# Designing a minibinder against UPF0235 protein EUU25_02795

How can a small helical protein cover hydrophobic side chains while also satisfying the charges and backbone groups among them? This site on UPF0235 protein EUU25_02795, from Sphingorhabdus, poses that problem, mixing leucines and isoleucines with polar groups across helices, strands and loops. All structures and binding effects described here are predicted by computation, not measured in a laboratory.

Target sequence: MSAAPSTQDIIALLNVEEEIRLRVVPGAKVERLAIENASLKIWIRTAPEDGKANKAVISLLAKTLKLPKGAVTIISGHTSRDKRVRITLI

Starting binder, 70 residues: SRDEEELRRRFAALTNDGDKAELTGAFLARAAAEGDPDNFNYFYIALVILGRKTRDPAVKARIEEILAAV

Predicted structure:
Amino acid sequence: MSAAPSTQDIIALLNVEEEIRLRVVPGAKVERLAIENASLKIWIRTAPEDGKANKAVISLLAKTLKLPKGAVTIISGHTSRDKRVRITLI
Amino acid sequence: SRDEEELRRRFAALTNDGDKAELTGAFLARAAAEGDPDNFNYFYIALVILGRKTRDPAVKARIEEILAAV
Repeated sequence: MSAAPSTQDIIALLNVEEEIRLRVVPGAKVERLAIENASLKIWIRTAPEDGKANKAVISLLAKTLKLPKGAVTIISGHTSRDKRVRITLI
Repeated sequence: SRDEEELRRRFAALTNDGDKAELTGAFLARAAAEGDPDNFNYFYIALVILGRKTRDPAVKARIEEILAAV
């Protein structure tokens, strides 16, 4: 069983605009993250087009990075499995 | 956290990217010394982001030094 990605592994995925592209896998039994082919993949329990999916993505990513939820914003793909998030701290 | 808020306040008063990097680095070093993983991650990521935003190669290099030391 591969370990969860480290903070450093996840942050290495940031582009020049402080954004990370990710793929959502909805309806999973267990929520988790992995990095596959230099891309972040997130498993969540909720259905894909449910507004709760976006909340779950924000919550899981913020928890993994040990950041407040307000630091993580979905900037595109609100209704898609392919999402972009931005990390804003200061 | 109180440290996050203090950094934000002091950071906002600075205009020089080098000074911003040294300030953020000081908060990171303190979090590392105190064994505070939440503050450590916050300041670590903040410093990485600053390094990507700055156009000053000397500041980028300094940030890489600070991050490597922790």

The binder's third helix lies across target Ile11, Leu14, Leu65, Leu67, Ile87 and Leu89, with target Lys66 and Glu18 toward opposite ends. Its first helix meets the target's terminal Ile90. Each variant is made from and compared with the baseline, the best design so far, which is initially the starting binder.

1. What happens on changing binder leucine 7 to phenylalanine, aspartate 38 to alanine and asparagine 41 to serine? The combination is predicted to be helpful and becomes the baseline. In the first helix, Phe7 lacks leucine's steady contact with target Ile90. In the third, Ala38 still only grazes target Lys66, and Ser41 keeps the hydrogen bond to the backbone of target Leu65. These contacts do not explain the gain.

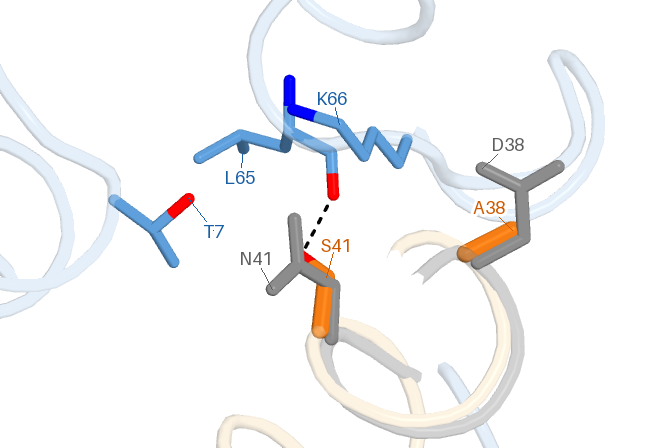
Asparagine 41 to serine and aspartate 38 to alanine near target Thr7, Leu65 and Lys66, with old side chains gray, new ones orange and target residues blue. These views use one predicted model apiece and draw its polar contacts as dashes; the text counts only contacts that most of the models share.

2. How does the binder fare with phenylalanine 11 to tyrosine, alanine 46 to tryptophan and lysine 53 to asparagine? This variant is predicted to be very harmful. In the baseline, these positions meet target Ile90, Leu89 (lightly) and Glu18, respectively, but the variant cannot be placed reliably. Tryptophan may be too bulky for alanine's space, though no substitution is isolated.

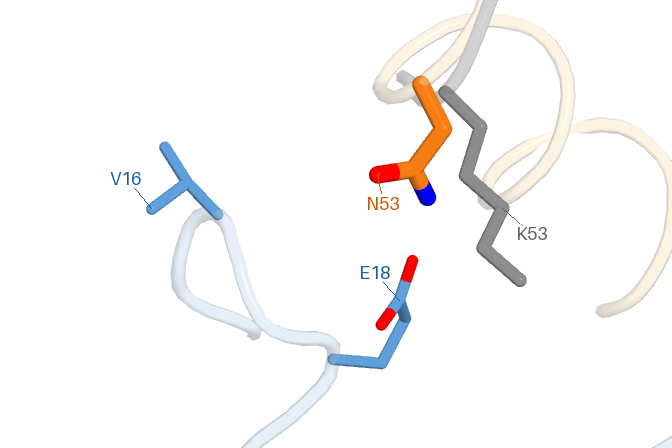
Lysine 53 to asparagine near target Val16 and Glu18, with the variant laid onto the baseline's pose.

3. What about alanine 38 to serine, tyrosine 42 to threonine and isoleucine 49 to methionine? Together they are predicted to be strongly deleterious. Tyr42 covers target Leu67, Pro68 and Leu89 and hydrogen-bonds to the Leu89 backbone, whereas Thr42 rests only against target Ile90. Ser38 stays peripheral, and Met49 contacts target Leu14 as well as Glu18. Losing the broad aromatic ring is a plausible cause.

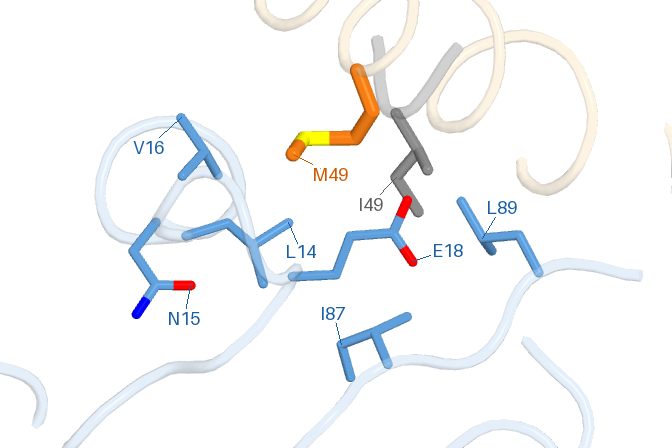
Isoleucine 49 to methionine among target Leu14, Glu18, Ile87 and Leu89.

4. What follows from serine 41 to asparagine with arginine 52 to tyrosine? The pair is predicted to be harmful. Asn41 keeps serine's contacts and adds a hydrogen bond to target Thr7. Farther along the third helix, Tyr52 loses arginine's hydrogen bond to the backbone of target Leu14 and merely brushes that loop, a loss that may outweigh the addition.

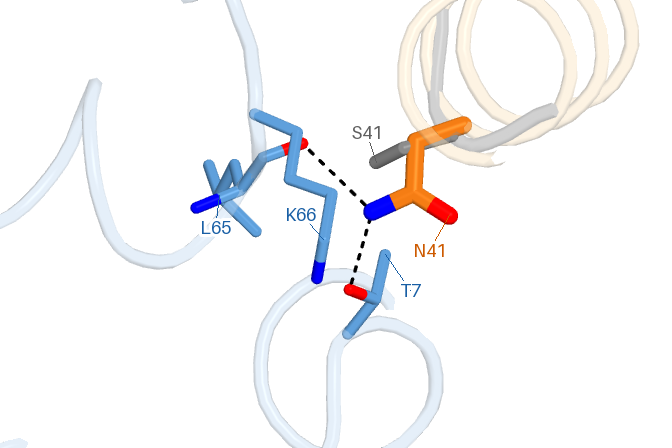
Serine 41 to asparagine beside target Thr7, Leu65 and Lys66.

5. What is the effect of arginine 8 to valine with tyrosine 44 to isoleucine? It is predicted to be severely deleterious. Binder position 8 only skims target Leu89 with either side chain, while Ile44 gives up tyrosine's packing against target Gln8. That loss may matter, as may placing two beta-branched residues in helices.

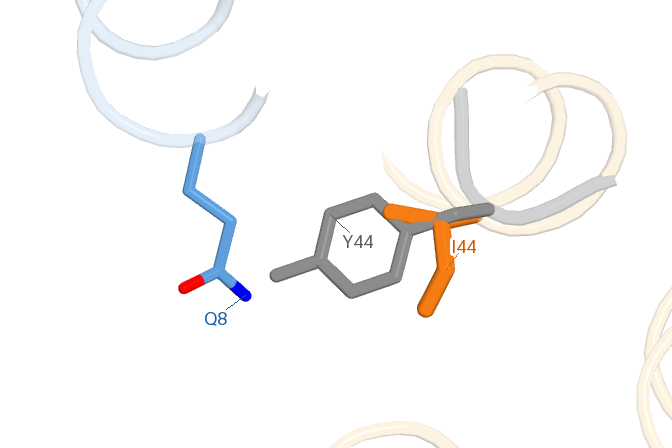
Tyrosine 44 to isoleucine near target Gln8.

6. How do arginine 8 to isoleucine and phenylalanine 11 to arginine compare with the baseline? These first-helix substitutions are predicted to be harmful. Neither new residue holds a steady contact, so the packing of Phe11 against target Ile90 disappears, and binder Tyr42 also loses target Pro68. Reduced hydrophobic coverage could account for the result.

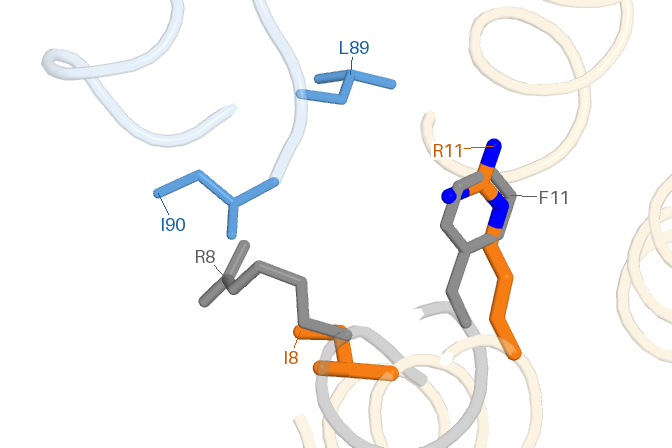
Phenylalanine 11 to arginine and arginine 8 to isoleucine near target Leu89 and Ile90.

7. What comes of phenylalanine 11 to valine, proline 37 to aspartate and lysine 53 to arginine? The set is predicted to be neutral, so the baseline stays. Val11 still meets target Ile90, and Asp37 still meets target Lys66. Arg53 turns lysine's packing against target Glu18 into a salt bridge and hydrogen-bonds to the backbone of target Ile90. Desolvation or the accompanying substitutions may offset these additions.

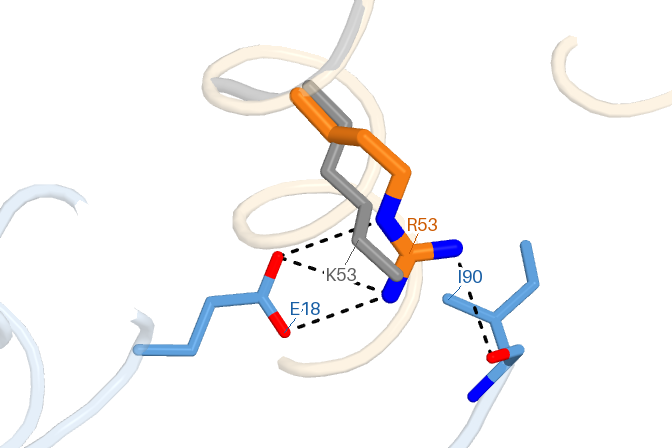
Lysine 53 to arginine with target Glu18 and Ile90.

8. What if the substitutions are phenylalanine 11 to lysine, alanine 38 to tyrosine and alanine 46 to valine? The outcome is predicted to be very harmful. Baseline Phe11 lies against target Ile90, and the two alanines lightly touch target Lys66 and Leu89. No trustworthy arrangement emerges for the variant, so crowding at the alanine sites and lost hydrophobic contact are only conjectures.

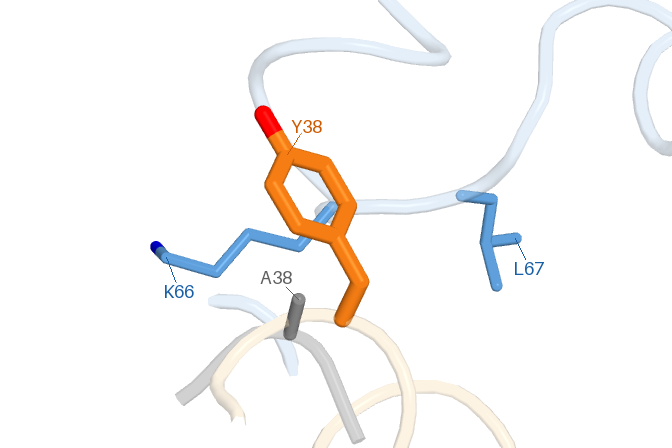
Alanine 38 to tyrosine near target Lys66 and Leu67.

9. What does phenylalanine 11 to tyrosine do alone? It is predicted to be harmless, though without advantage, and is not kept. Either ring packs against target Ile90, and new contacts from binder Arg8 and Arg52 bring no evident gain. This points to position 46 or 53 as the likelier trouble in variant 2.

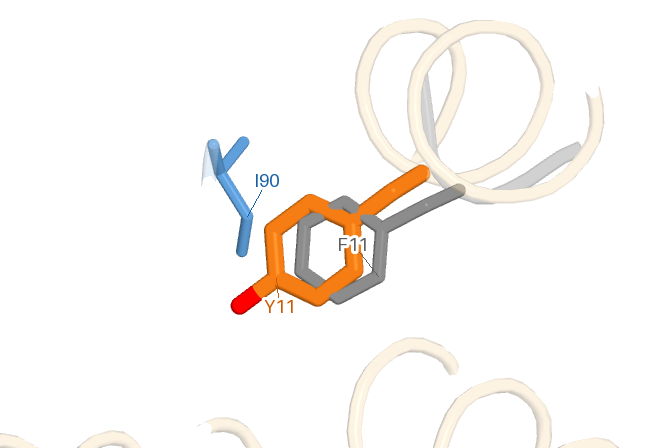
Phenylalanine 11 to tyrosine beside target Ile90.

10. How does isoleucine 45 to leucine fare? This substitution is predicted to be strongly deleterious. Ile45 sits in the middle of the interface, touching target Thr7, Ile11, Leu65, Leu67 and Leu89, and with leucine the binder has no dependable placement. Since the two side chains share size and hydrophobicity, the pocket appears to select for where the chain branches.

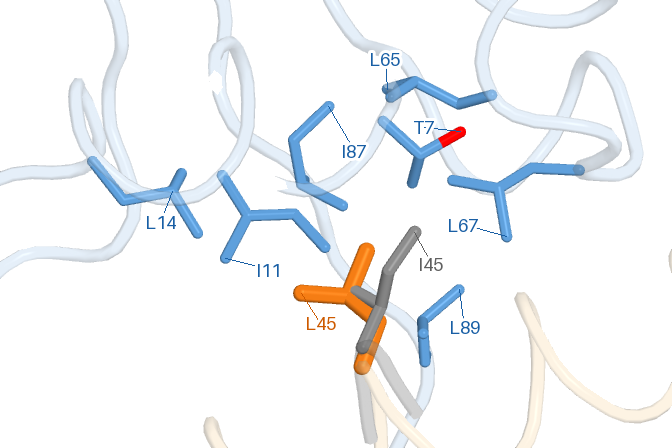
Isoleucine 45 to leucine amid target Thr7, Ile11, Leu65, Leu67 and Leu89.

11. What results from combining alanine 38 to serine, tyrosine 44 to glutamate and isoleucine 45 to leucine? The trio is predicted to be very harmful. It replaces both the ring that meets target Gln8 and the central isoleucine, leaving the binding geometry uncertain. Leu45 alone could explain this, so little can be learned about the other two.

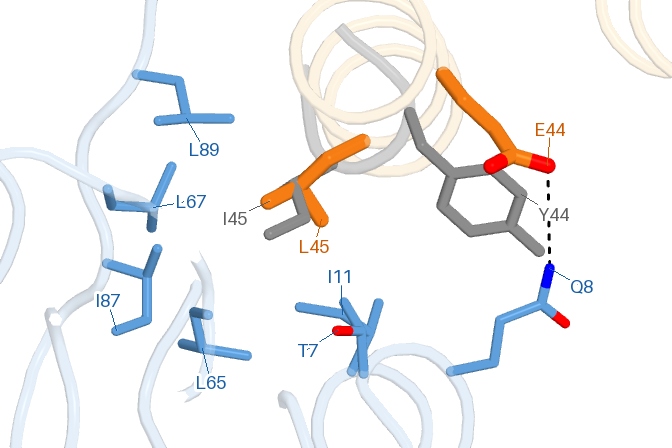
Isoleucine 45 to leucine and tyrosine 44 to glutamate near target Gln8, Ile11, Leu65 and Leu89.

12. What happens with arginine 8 to aspartate? The charge reversal is predicted to be deleterious. Arginine's glancing contact with target Leu89 vanishes, although binder Ser41 and Arg52 gain hydrogen bonds elsewhere. Aspartate may be repelled by the target's nearby terminal carboxylate, or may support the first helix less well.

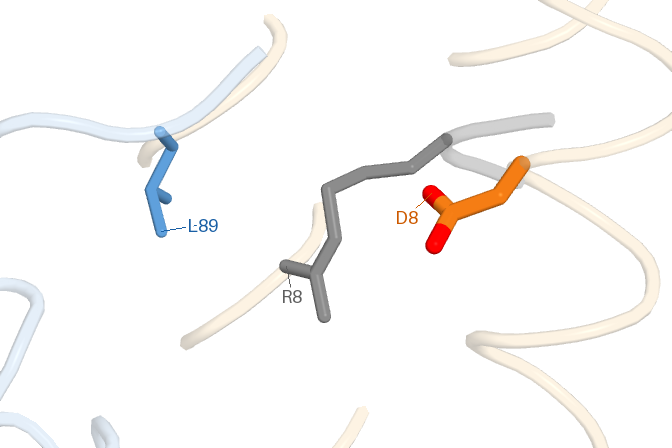
Arginine 8 to aspartate near target Leu89.

13. And glutamate 4 to glutamine? This substitution is predicted to be beneficial and enters the baseline. Either residue, early in the first helix, only grazes target Pro68. Elsewhere, binder Tyr44 gains a hydrogen bond to target Gln8, and binder Ile49 gains packing against target Leu14. The benefit of removing the charge may therefore be indirect.

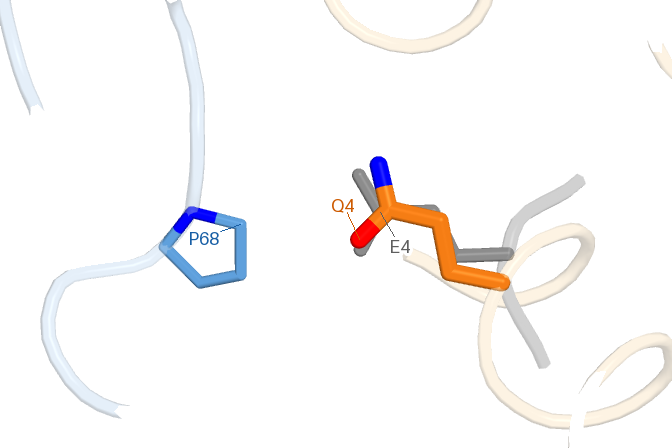
Glutamate 4 to glutamine near target Pro68.

14. How does the binder respond to phenylalanine 7 to tyrosine with arginine 52 to glutamine? The variant is predicted to be neutral and is set aside. Phe7 contacts target Ile90 in the current baseline, as does Tyr7, and Gln52 preserves the hydrogen bond to the backbone of target Leu14. A few contacts elsewhere lapse, but an uncharged donor seems adequate at position 52.

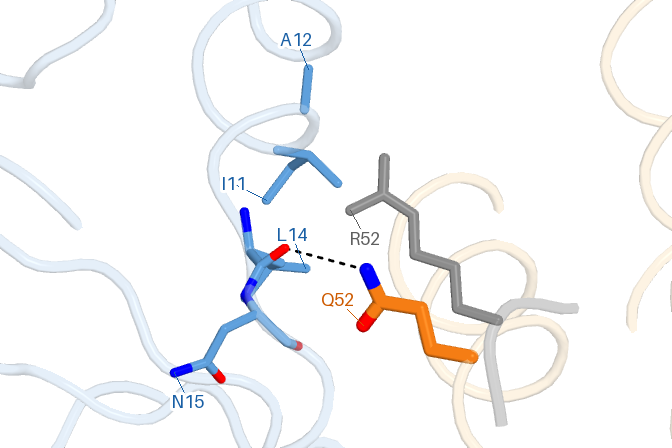
Arginine 52 to glutamine beside target Ile11, Ala12, Leu14 and Asn15.

15. What is the consequence of tyrosine 42 to arginine? It is predicted to be severely harmful. The ring spanning target Leu67, Pro68 and Leu89 is gone, and the complex can no longer be modelled with confidence. As with threonine in variant 3, the replacement probably lacks the flat surface that suits these nonpolar loop residues.

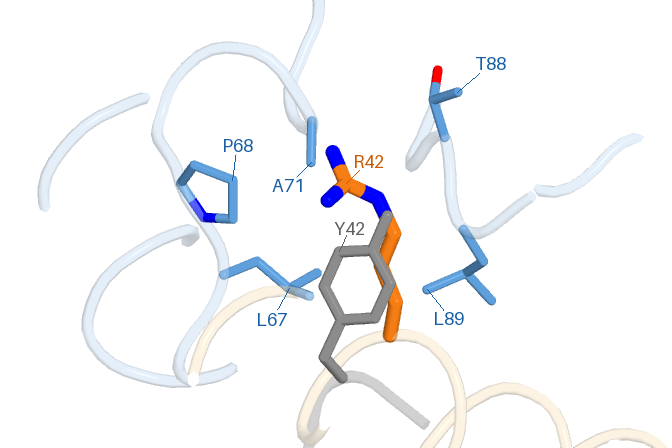
Tyrosine 42 to arginine among target Leu67, Pro68 and Leu89.

16. What do phenylalanine 11 to tyrosine and alanine 12 to arginine do together? They are predicted to be helpful, and both join the baseline. Tyr11 maintains the contact with target Ile90, Arg12 reaches that residue where alanine made no steady contact, and binder Arg8 also settles against it. Tyrosine alone was neutral on an earlier baseline, which suggests a role for arginine's long side chain, though it is not tested separately.

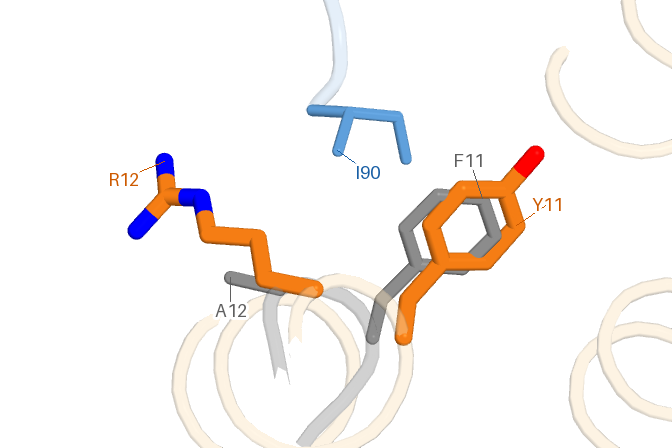
Phenylalanine 11 to tyrosine and alanine 12 to arginine around target Ile90.

17. Where do alanine 32 to lysine and arginine 52 to lysine leave the design? The pair is predicted to be neutral, leaving the baseline unchanged. Position 32, in the second helix, has no steady target contact either way. Lys52 loses the backbone hydrogen bond to target Ala12 but retains the one to target Leu14, which may be the more important.

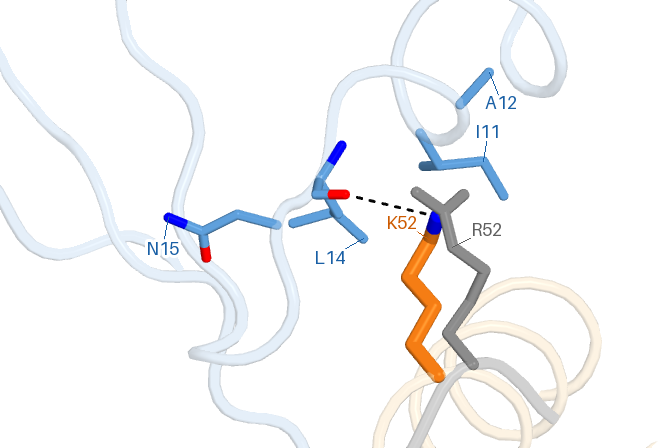
Arginine 52 to lysine beside target Ile11, Ala12, Leu14 and Asn15.

18. What about leucine 28 to methionine with serine 41 to threonine? This variant is predicted to be strongly deleterious. Thr41 still touches target Lys66 but loses the hydrogen bond to the backbone of target Leu65, and binder Pro37 loses its contact with Lys66. The added methyl may disturb a close fit. Position 28 has no steady target contact before or after, but methionine could affect the binder's own fold.

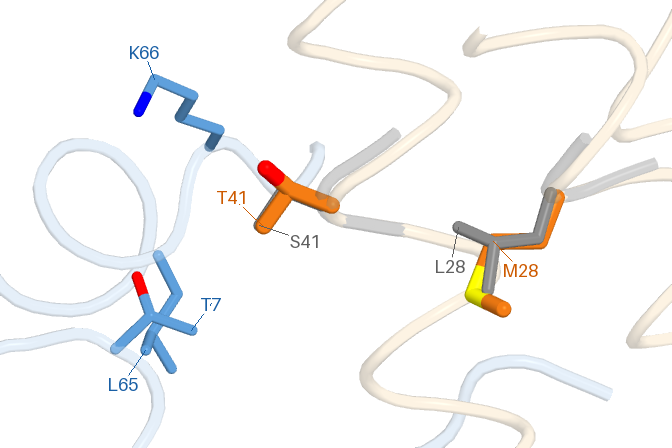
Serine 41 to threonine and leucine 28 to methionine, shown with target Thr7, Leu65 and Lys66.

The best design overall is variant 16, which is predicted to be far better than the start and has a confidently modelled interface. It carries glutamate 4 to glutamine, leucine 7 to phenylalanine, phenylalanine 11 to tyrosine, alanine 12 to arginine, aspartate 38 to alanine and asparagine 41 to serine.

Final sequence: SRDQEEFRRRYRALTNDGDKAELTGAFLARAAAEGDPANFSYFYIALVILGRKTRDPAVKARIEEILAAV

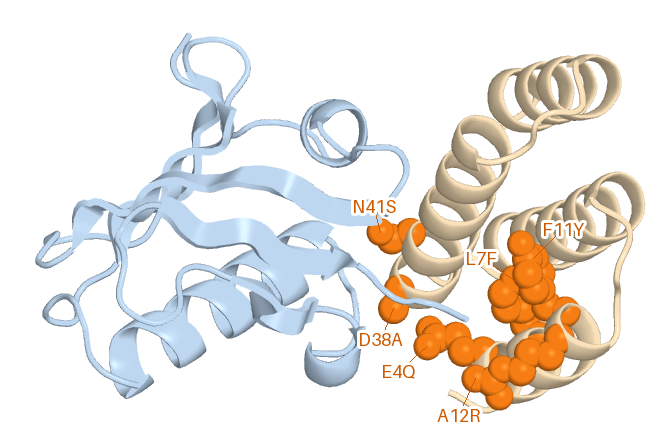
The whole final complex, with the target pale blue, the binder pale orange and side chains that differ from the start as orange spheres.

For this target, the predictions favor a closely fitted hydrophobic center on the binder's third helix, with isoleucine at 45 in the pocket and tyrosine at 42 across target Leu67, Pro68 and Leu89. On either side, they favor hydrogen bonds to the target's backbone: serine at 41 for Leu65, and a flexible donor at 52 (arginine, lysine or glutamine) for Leu14. Binder Val48 and Ile49 extend the nonpolar surface, and a basic residue at 53 complements target Glu18. On the first helix, they favor glutamine over glutamate at 4, with aromatic rings at 7 and 11 and arginines at 8 and 12 gathered around target Ile90.

The clearest substitutions to avoid are leucine at 45, arginine at 42 and aspartate at 8, each predicted to be harmful alone. With less certainty, because they come only in combinations, the predictions also disfavor threonine at 41 or 42, tyrosine at 52, a positive charge at 11, larger residues at 46 and the replacement of Tyr44.